Student: The target is an EF0163 family protein from Enterococcus faecalis: TDFSLSESDSKAFSEERTRDTVSETTETSVKEMKVNNKELLQSFGEAYANYSSINDRNEKLKKLMTAECIKKNGIDVKTAVQLSSEGNVETVYQSGDNKYAVILTCKQSGRTIRVLLLASVKDGKISEMTYNTIKQEY

The starting binder is a nanobody: QVQLVEYGGGSVQAGGYLRLSCVASGSTISDFNFGWYRQAPGKERELVASITYDEETNYADSVKGRFTISRDNAKNTVYLQMNSLKPEDTAVYYCAAFDPLPFIPMYWGQGTQVTVSS

Here is the predicted structure of the unmutated complex.
């Protein structure tokens, strides 16, 4: 907290009112952003798990991602391939400031798979994303 | 950690043929699906052909009937046979692997140049 409002501690009444208002507004805004980000990741996981075609999936994902993330993950490539998926978001974990992990389960072509999505959020959009298969235990 | 390396690019005259190979290391390819993508200068990357772990194939309309994707799991290799090549096929060709999220590549190769002169 090296911050900057602090460099001017001599104005107690104005600072208190400003600090209280700014602190409360800032904390409320941060809290709202954290809640909205979990809803974003829930929606992101739902779009990954539930779709009627690859193009359908990608159109839903584009709305939730930054332009750079879209290109990096090939979401902007259209295809005539018809694949569908049904699945569930099991859990959304926050692993850090603006960093999340999503566990989802999908059924594709009769196979059930579990996937770990690791994502970063910037300005209300998924800005980075990688994924791994969660191997079943034997 | 899987690594993909493309081989077989080069220069040919229109009407010619080339066979590209995508050799994987670091894991067996049995459970992976693969796609060949290409990117011409100034254009966006496009999917050319794909093959699933159980050998179901798909092709872009622009290459259907001319290109054939195949896989050899014992050699850890995926192939793209390109026949009746046209100048429009000039591009860098990339191999990509994905599982379990279809058409969201987990691994990309570095690419190989294909140049078709008229």

How does it sit?

Tutor: Mainly on its CDR3 loop. Numbering each chain sequentially, without an antibody scheme, binder residues P100 to I104 cover a largely hydrophobic patch that includes target Y48, I54, V81, L83, V115 and Y131. Binder M106 also meets target Y131, N58 in CDR2 rests against target V81, and framework E44 lies near the like-charged target D76. These structures come from models, and every effect on binding is predicted from them, not measured.

Student: Binder L101 lies against target Y48, V115 and Y131. Rank L101->Y against the starting design: which binds more strongly?

Tutor: The starting design is predicted to bind far more strongly, so it stays as the parent sequence, the one each swap builds on. The variant cannot be placed reliably on the target. Tyrosine may be too bulky or polar for the leucine's space.

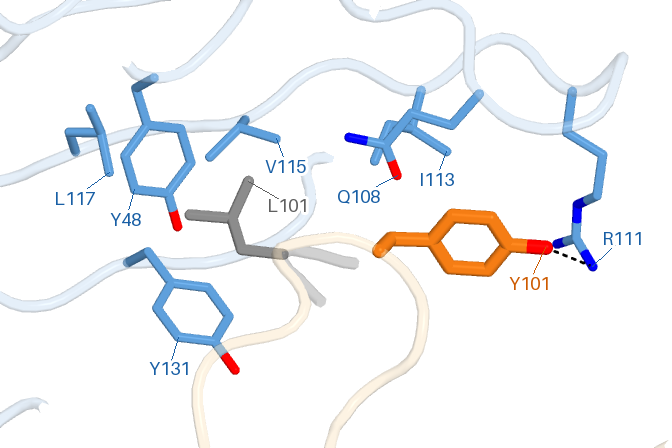
L101->Y near target Y48, V115 and Y131, with the old side chain gray, the new one orange and target residues blue. Only one of the repeated predictions is pictured each time, with dashes for its possible hydrogen bonds; some don't hold up in repeat predictions, and the text doesn't count them.

Student: Binder F103 contacts target I54 and V81. Could F103->I cost the binder some grip?

Tutor: Yes, the predicted grip loosens greatly, and no dependable bound arrangement emerges. A shorter, branched side chain probably cannot cover those two residues as a flat ring does.

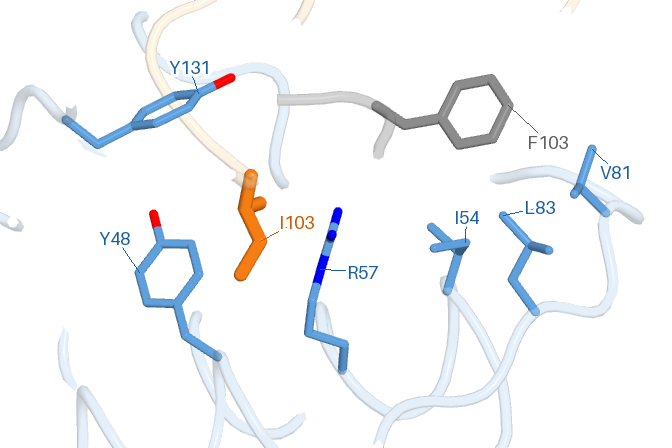
F103->I laid onto the parent's pose, near target I54, R57 and V81.

Student: Binder D99 forms a salt bridge with target R111. Is D99->L a good or bad idea for binding?

Tutor: Neither, really. Predicted binding holds about steady, and D99 stays. The salt bridge goes and the binder shifts, with L99 touching target Y131 and hydrogen bonding to it through the backbone. Binder R45 gains bonds to target K71 and D76, while binder N58 and P100 lose some packing. The gains and losses may cancel.

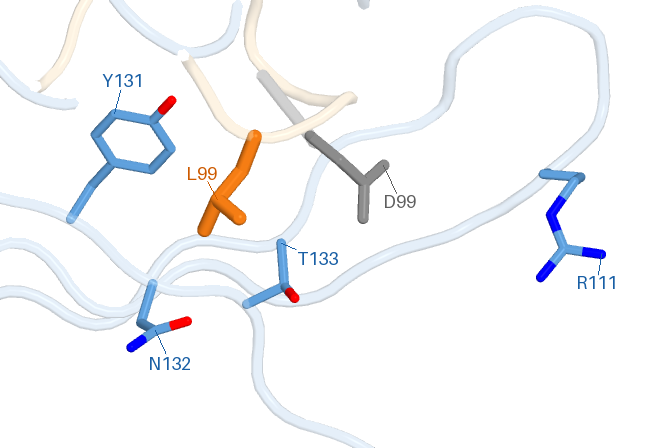
D99->L near target R111, Y131 and T133.

Student: Binder I104 nestles among target Y48, R57, I75 and Y131, with a backbone hydrogen bond to Y131. Does I104->L raise binding?

Tutor: It doesn't; it lowers predicted binding, and the variant's placement is uncertain. Leucine has the same size but branches farther from the backbone, which suggests that shape matters here as well as hydrophobicity.

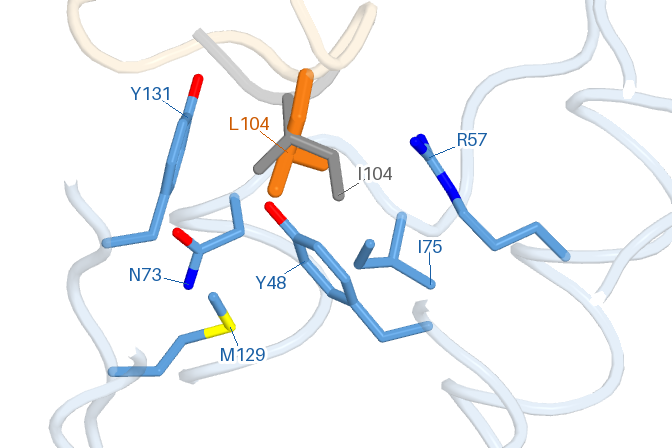
I104->L near target Y48, R57, I75 and Y131.

Student: Binder P102 touches target I54 and L83, and its backbone hydrogen bonds to target R57. If I introduce P102->L, what happens?

Tutor: Binding is expected to decrease, with no trustworthy picture of the new contacts. Proline's ring restricts the backbone, so it may hold the loop in a shape that fits.

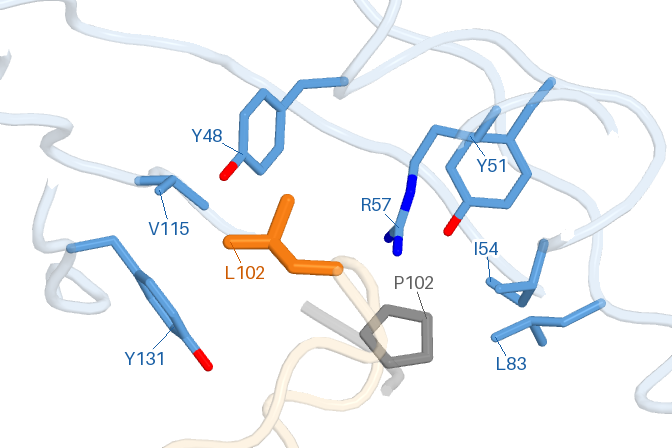
P102->L near target I54, R57 and L83.

Student: Back to binder I104, beside target Y48 and Y131. Which binds more strongly, I104->F or the parent sequence?

Tutor: The parent sequence, by a wide predicted margin. The variant finds no convincing position. Since leucine also does worse, I infer a site fitted to isoleucine's outline, which a ring would crowd.

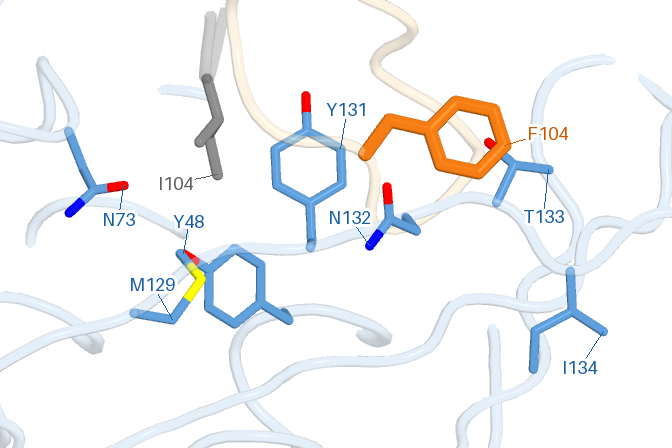
I104->F laid onto the parent's pose, near target Y48, M129 and Y131.

Student: Could P102->T, replacing the binder proline that meets target I54, R57 and L83, weaken the hold?

Tutor: Yes, the modelled hold weakens, and the contacts are left unresolved. A small polar residue fails as the larger leucine does, consistent with a need for proline's backbone geometry.

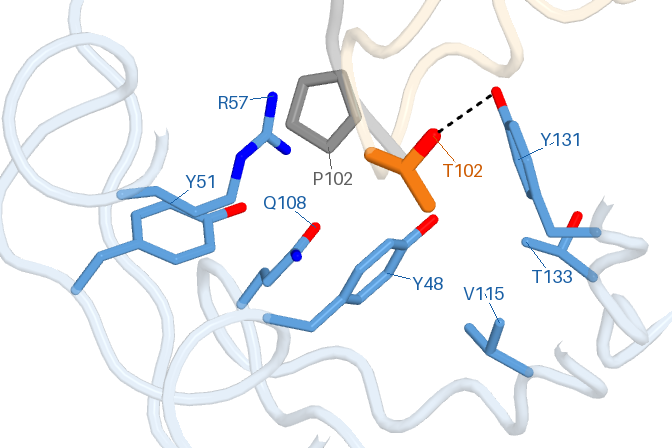
P102->T near target Y48, Y51 and R57.

Student: What about F103->Y, on the binder ring that covers target I54 and V81: good idea or bad?

Tutor: Good idea; predicted affinity rises, and this variant becomes the parent sequence. Y103 keeps both contacts and adds a hydrogen bond from its backbone to target R57. That bond does not involve the new hydroxyl, so tyrosine may help by subtly reseating the loop.

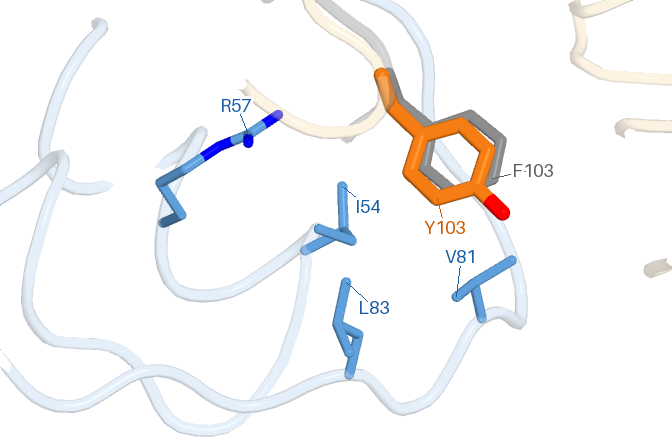
F103->Y near target I54, R57, V81 and L83.

Student: Say whether Y103->G, at the binder position now engaging target I54, V81 and R57, raises binding.

Tutor: It doesn't; computed binding falls sharply, and no clear complex emerges. Glycine removes the side chain and frees the backbone. Together with the isoleucine result, this points to a need for an aromatic ring.

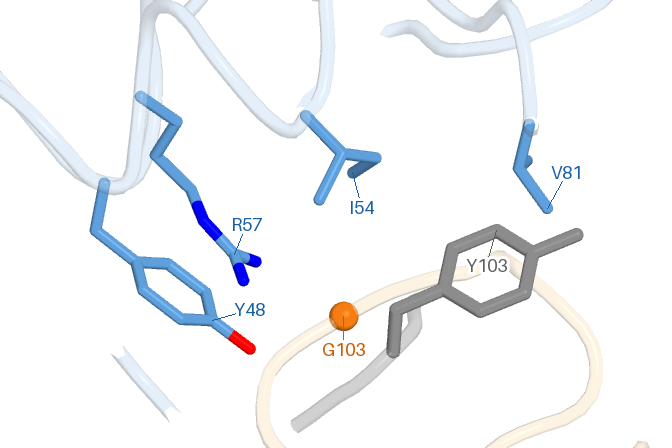
Y103->G near target I54, R57 and V81.

Student: Binder D31, in CDR1, makes no consistent contact with the target. Suppose I introduce D31->R. What happens to binding?

Tutor: It decreases greatly in the prediction, and the binder's position becomes doubtful. The swap reverses a charge, but the contacts do not explain the loss.

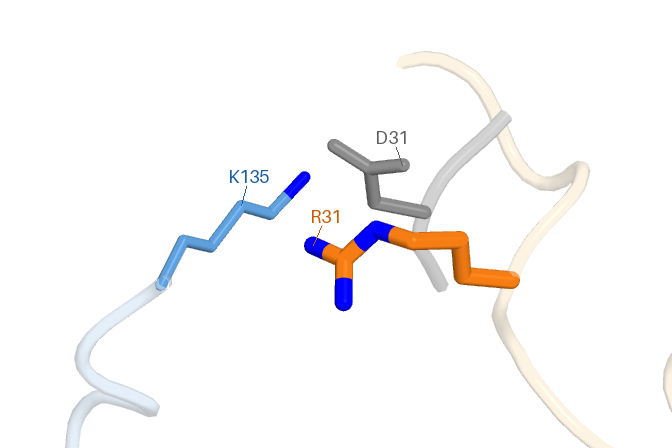
D31->R with target K135.

Student: Binder P105 only grazes target N73, G74 and Y131. How does P105->L rank against the parent sequence?

Tutor: The parent sequence is predicted to bind far more strongly. The variant has no reliable fit to inspect. With so little direct contact, this proline probably matters by shaping CDR3.

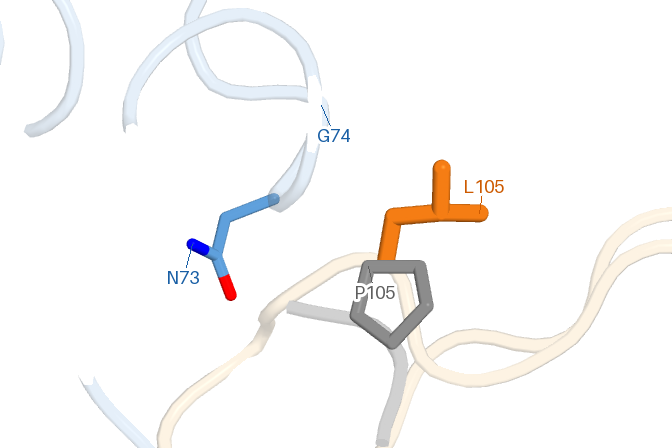
P105->L near target N73 and G74.

Student: With Y103 in place, binder P102 touches target Q108 as well as I54 and L83, and still bonds to R57. Could P102->T cost grip in this setting?

Tutor: Yes, the predicted grip loosens greatly, again without a settled arrangement. Tyrosine next door apparently cannot make up for losing the proline.

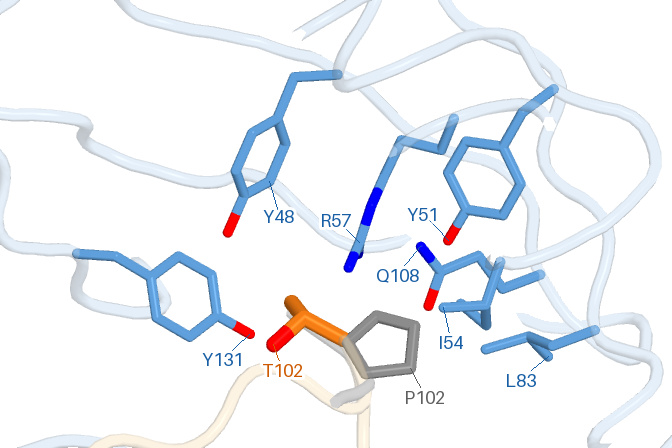
P102->T in the Y103 background, near target I54, R57, L83 and Q108.

Student: Binder P100 rests on target I113, Y131 and T133. P100->S: good idea or bad?

Tutor: Good idea; computed affinity rises, and S100 joins Y103 in the parent sequence. Serine stays against target T133 and hydrogen bonds to it. The proline's other contacts go, as do those of binder P102 with target I54 and binder I104 with target I75. A small hydroxyl side chain suits a threonine partner, and that pairing may outweigh the lost packing.

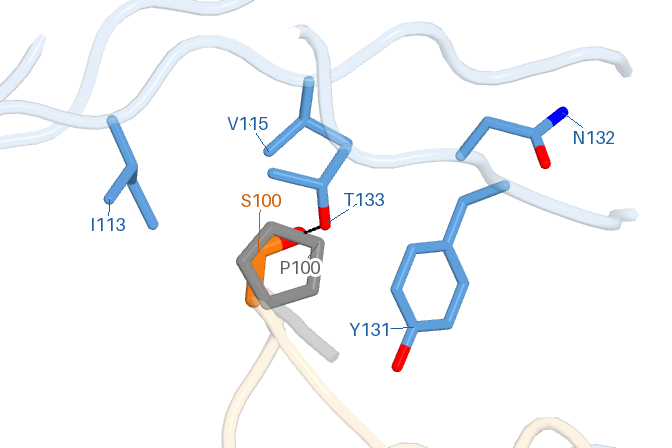
P100->S near target I113, Y131 and T133.

Student: Does S100->Y, replacing the binder serine bonded to target T133, raise binding?

Tutor: It doesn't; it lowers predicted binding a great deal. Y100 still touches T133 but loses the hydrogen bond. Binder Y53 also loses its bond to target R111, although binder E44 gains a salt bridge with target K78. The ring likely carries its hydroxyl too far out to stand in for serine's.

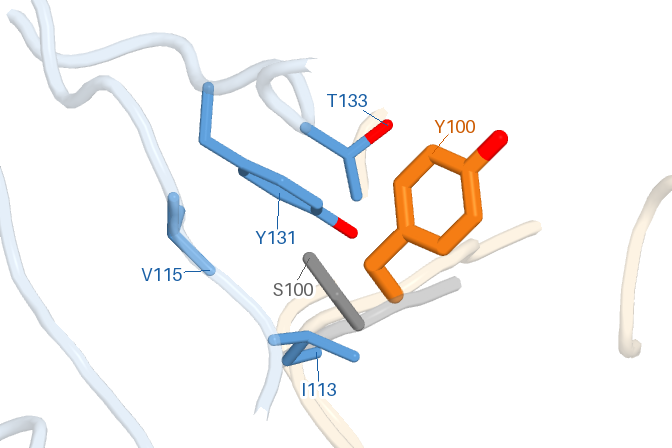
S100->Y near target I113, V115, Y131 and T133.

Student: Binder P102 now lies against target L83 and Q108, with its backbone bond to R57. If I introduce P102->V, what happens?

Tutor: Predicted binding drops steeply. V102 keeps the R57 bond but contacts target Y48 and Y131 instead, and the binder shifts. Despite some new CDR3 contacts, binder R45 loses its bonds to target K71 and D76, and binder Y53 its bond to target R111. Proline seems to help position the whole nanobody.

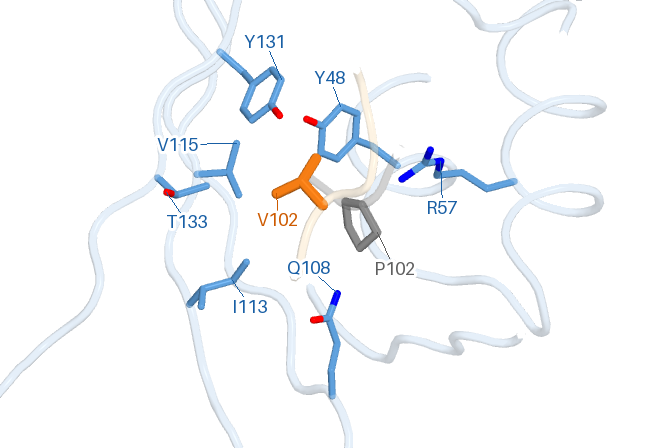
P102->V near target Y48, R57, Q108 and Y131.

Student: In the parent sequence, binder N58 only brushes target V81. Rank N58->Y against it.

Tutor: The variant appears stronger in the prediction, so Y58 is carried forward. It lies against target A80 and V81 and hydrogen bonds to T79 and the backbone of A80. The larger side chain seems to reach a target loop that asparagine hardly uses.

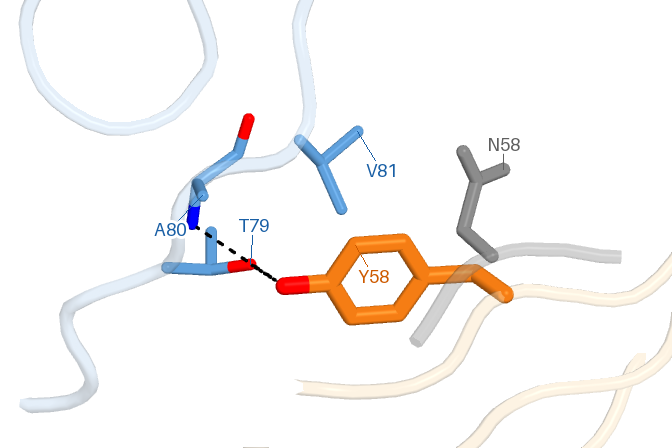
N58->Y near target T79, A80 and V81.

Student: Could Y58->F cost some grip, given that binder tyrosine's contacts with target T79, A80 and V81?

Tutor: No, the predicted grip stays about as before, and the parent sequence keeps Y58. Phenylalanine retains the packing on A80 and V81 without either hydrogen bond. Elsewhere, binder L101 gains a backbone bond to target Y131 and binder L47 loses contact with target T79. The ring probably supplies most of the benefit here.

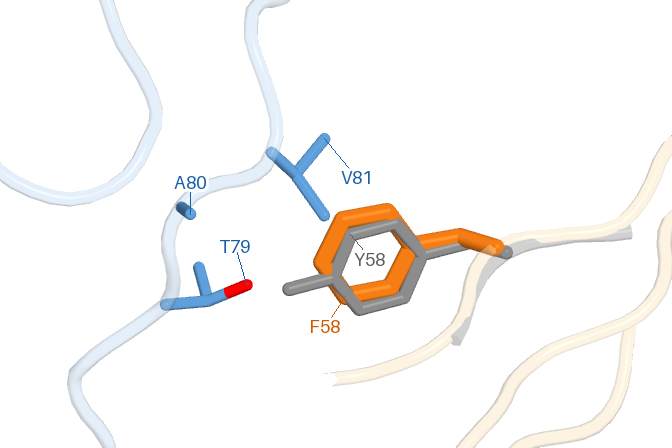
Y58->F near target T79, A80 and V81.

Student: Which design is best overall?

Tutor: N58->Y/P100->S/F103->Y, which has a confidently modelled interface and is predicted to bind far better than the start. Its sequence is: QVQLVEYGGGSVQAGGYLRLSCVASGSTISDFNFGWYRQAPGKERELVASITYDEETYYADSVKGRFTISRDNAKNTVYLQMNSLKPEDTAVYYCAAFDSLPYIPMYWGQGTQVTVSS

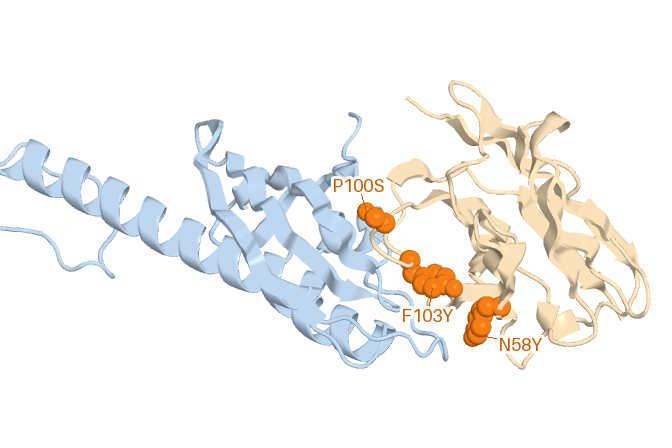
The whole final complex, with the target pale blue, the binder pale orange and the N58->Y/P100->S/F103->Y side chains as orange spheres.

Student: So what does this target want from a binder?

Tutor: The predictions favor a closely fitted hydrophobic CDR3. Binder L101 and I104 lie against target Y48 and Y131, and an aromatic ring at 103, preferably tyrosine, covers target I54 and V81. Backbone hydrogen bonds tie this loop to target R57 and Y131, while binder prolines 102 and 105 probably hold its shape.

Around that core, they favor a small hydrogen-bonding serine at binder position 100, facing target T133, and either tyrosine or phenylalanine at 58, against target A80 and V81. Position 99 tolerates aspartate or leucine. Binder framework residues Y37, R45, L47 and W108 also contact the target between K71 and T79, though no swap tests them.

The predictions argue against tyrosine at binder positions 100 or 101, losing the ring at 103, reshaping I104, and replacing P102 or P105. They also disfavor arginine at 31, so a residue with little target contact is not automatically safe to change.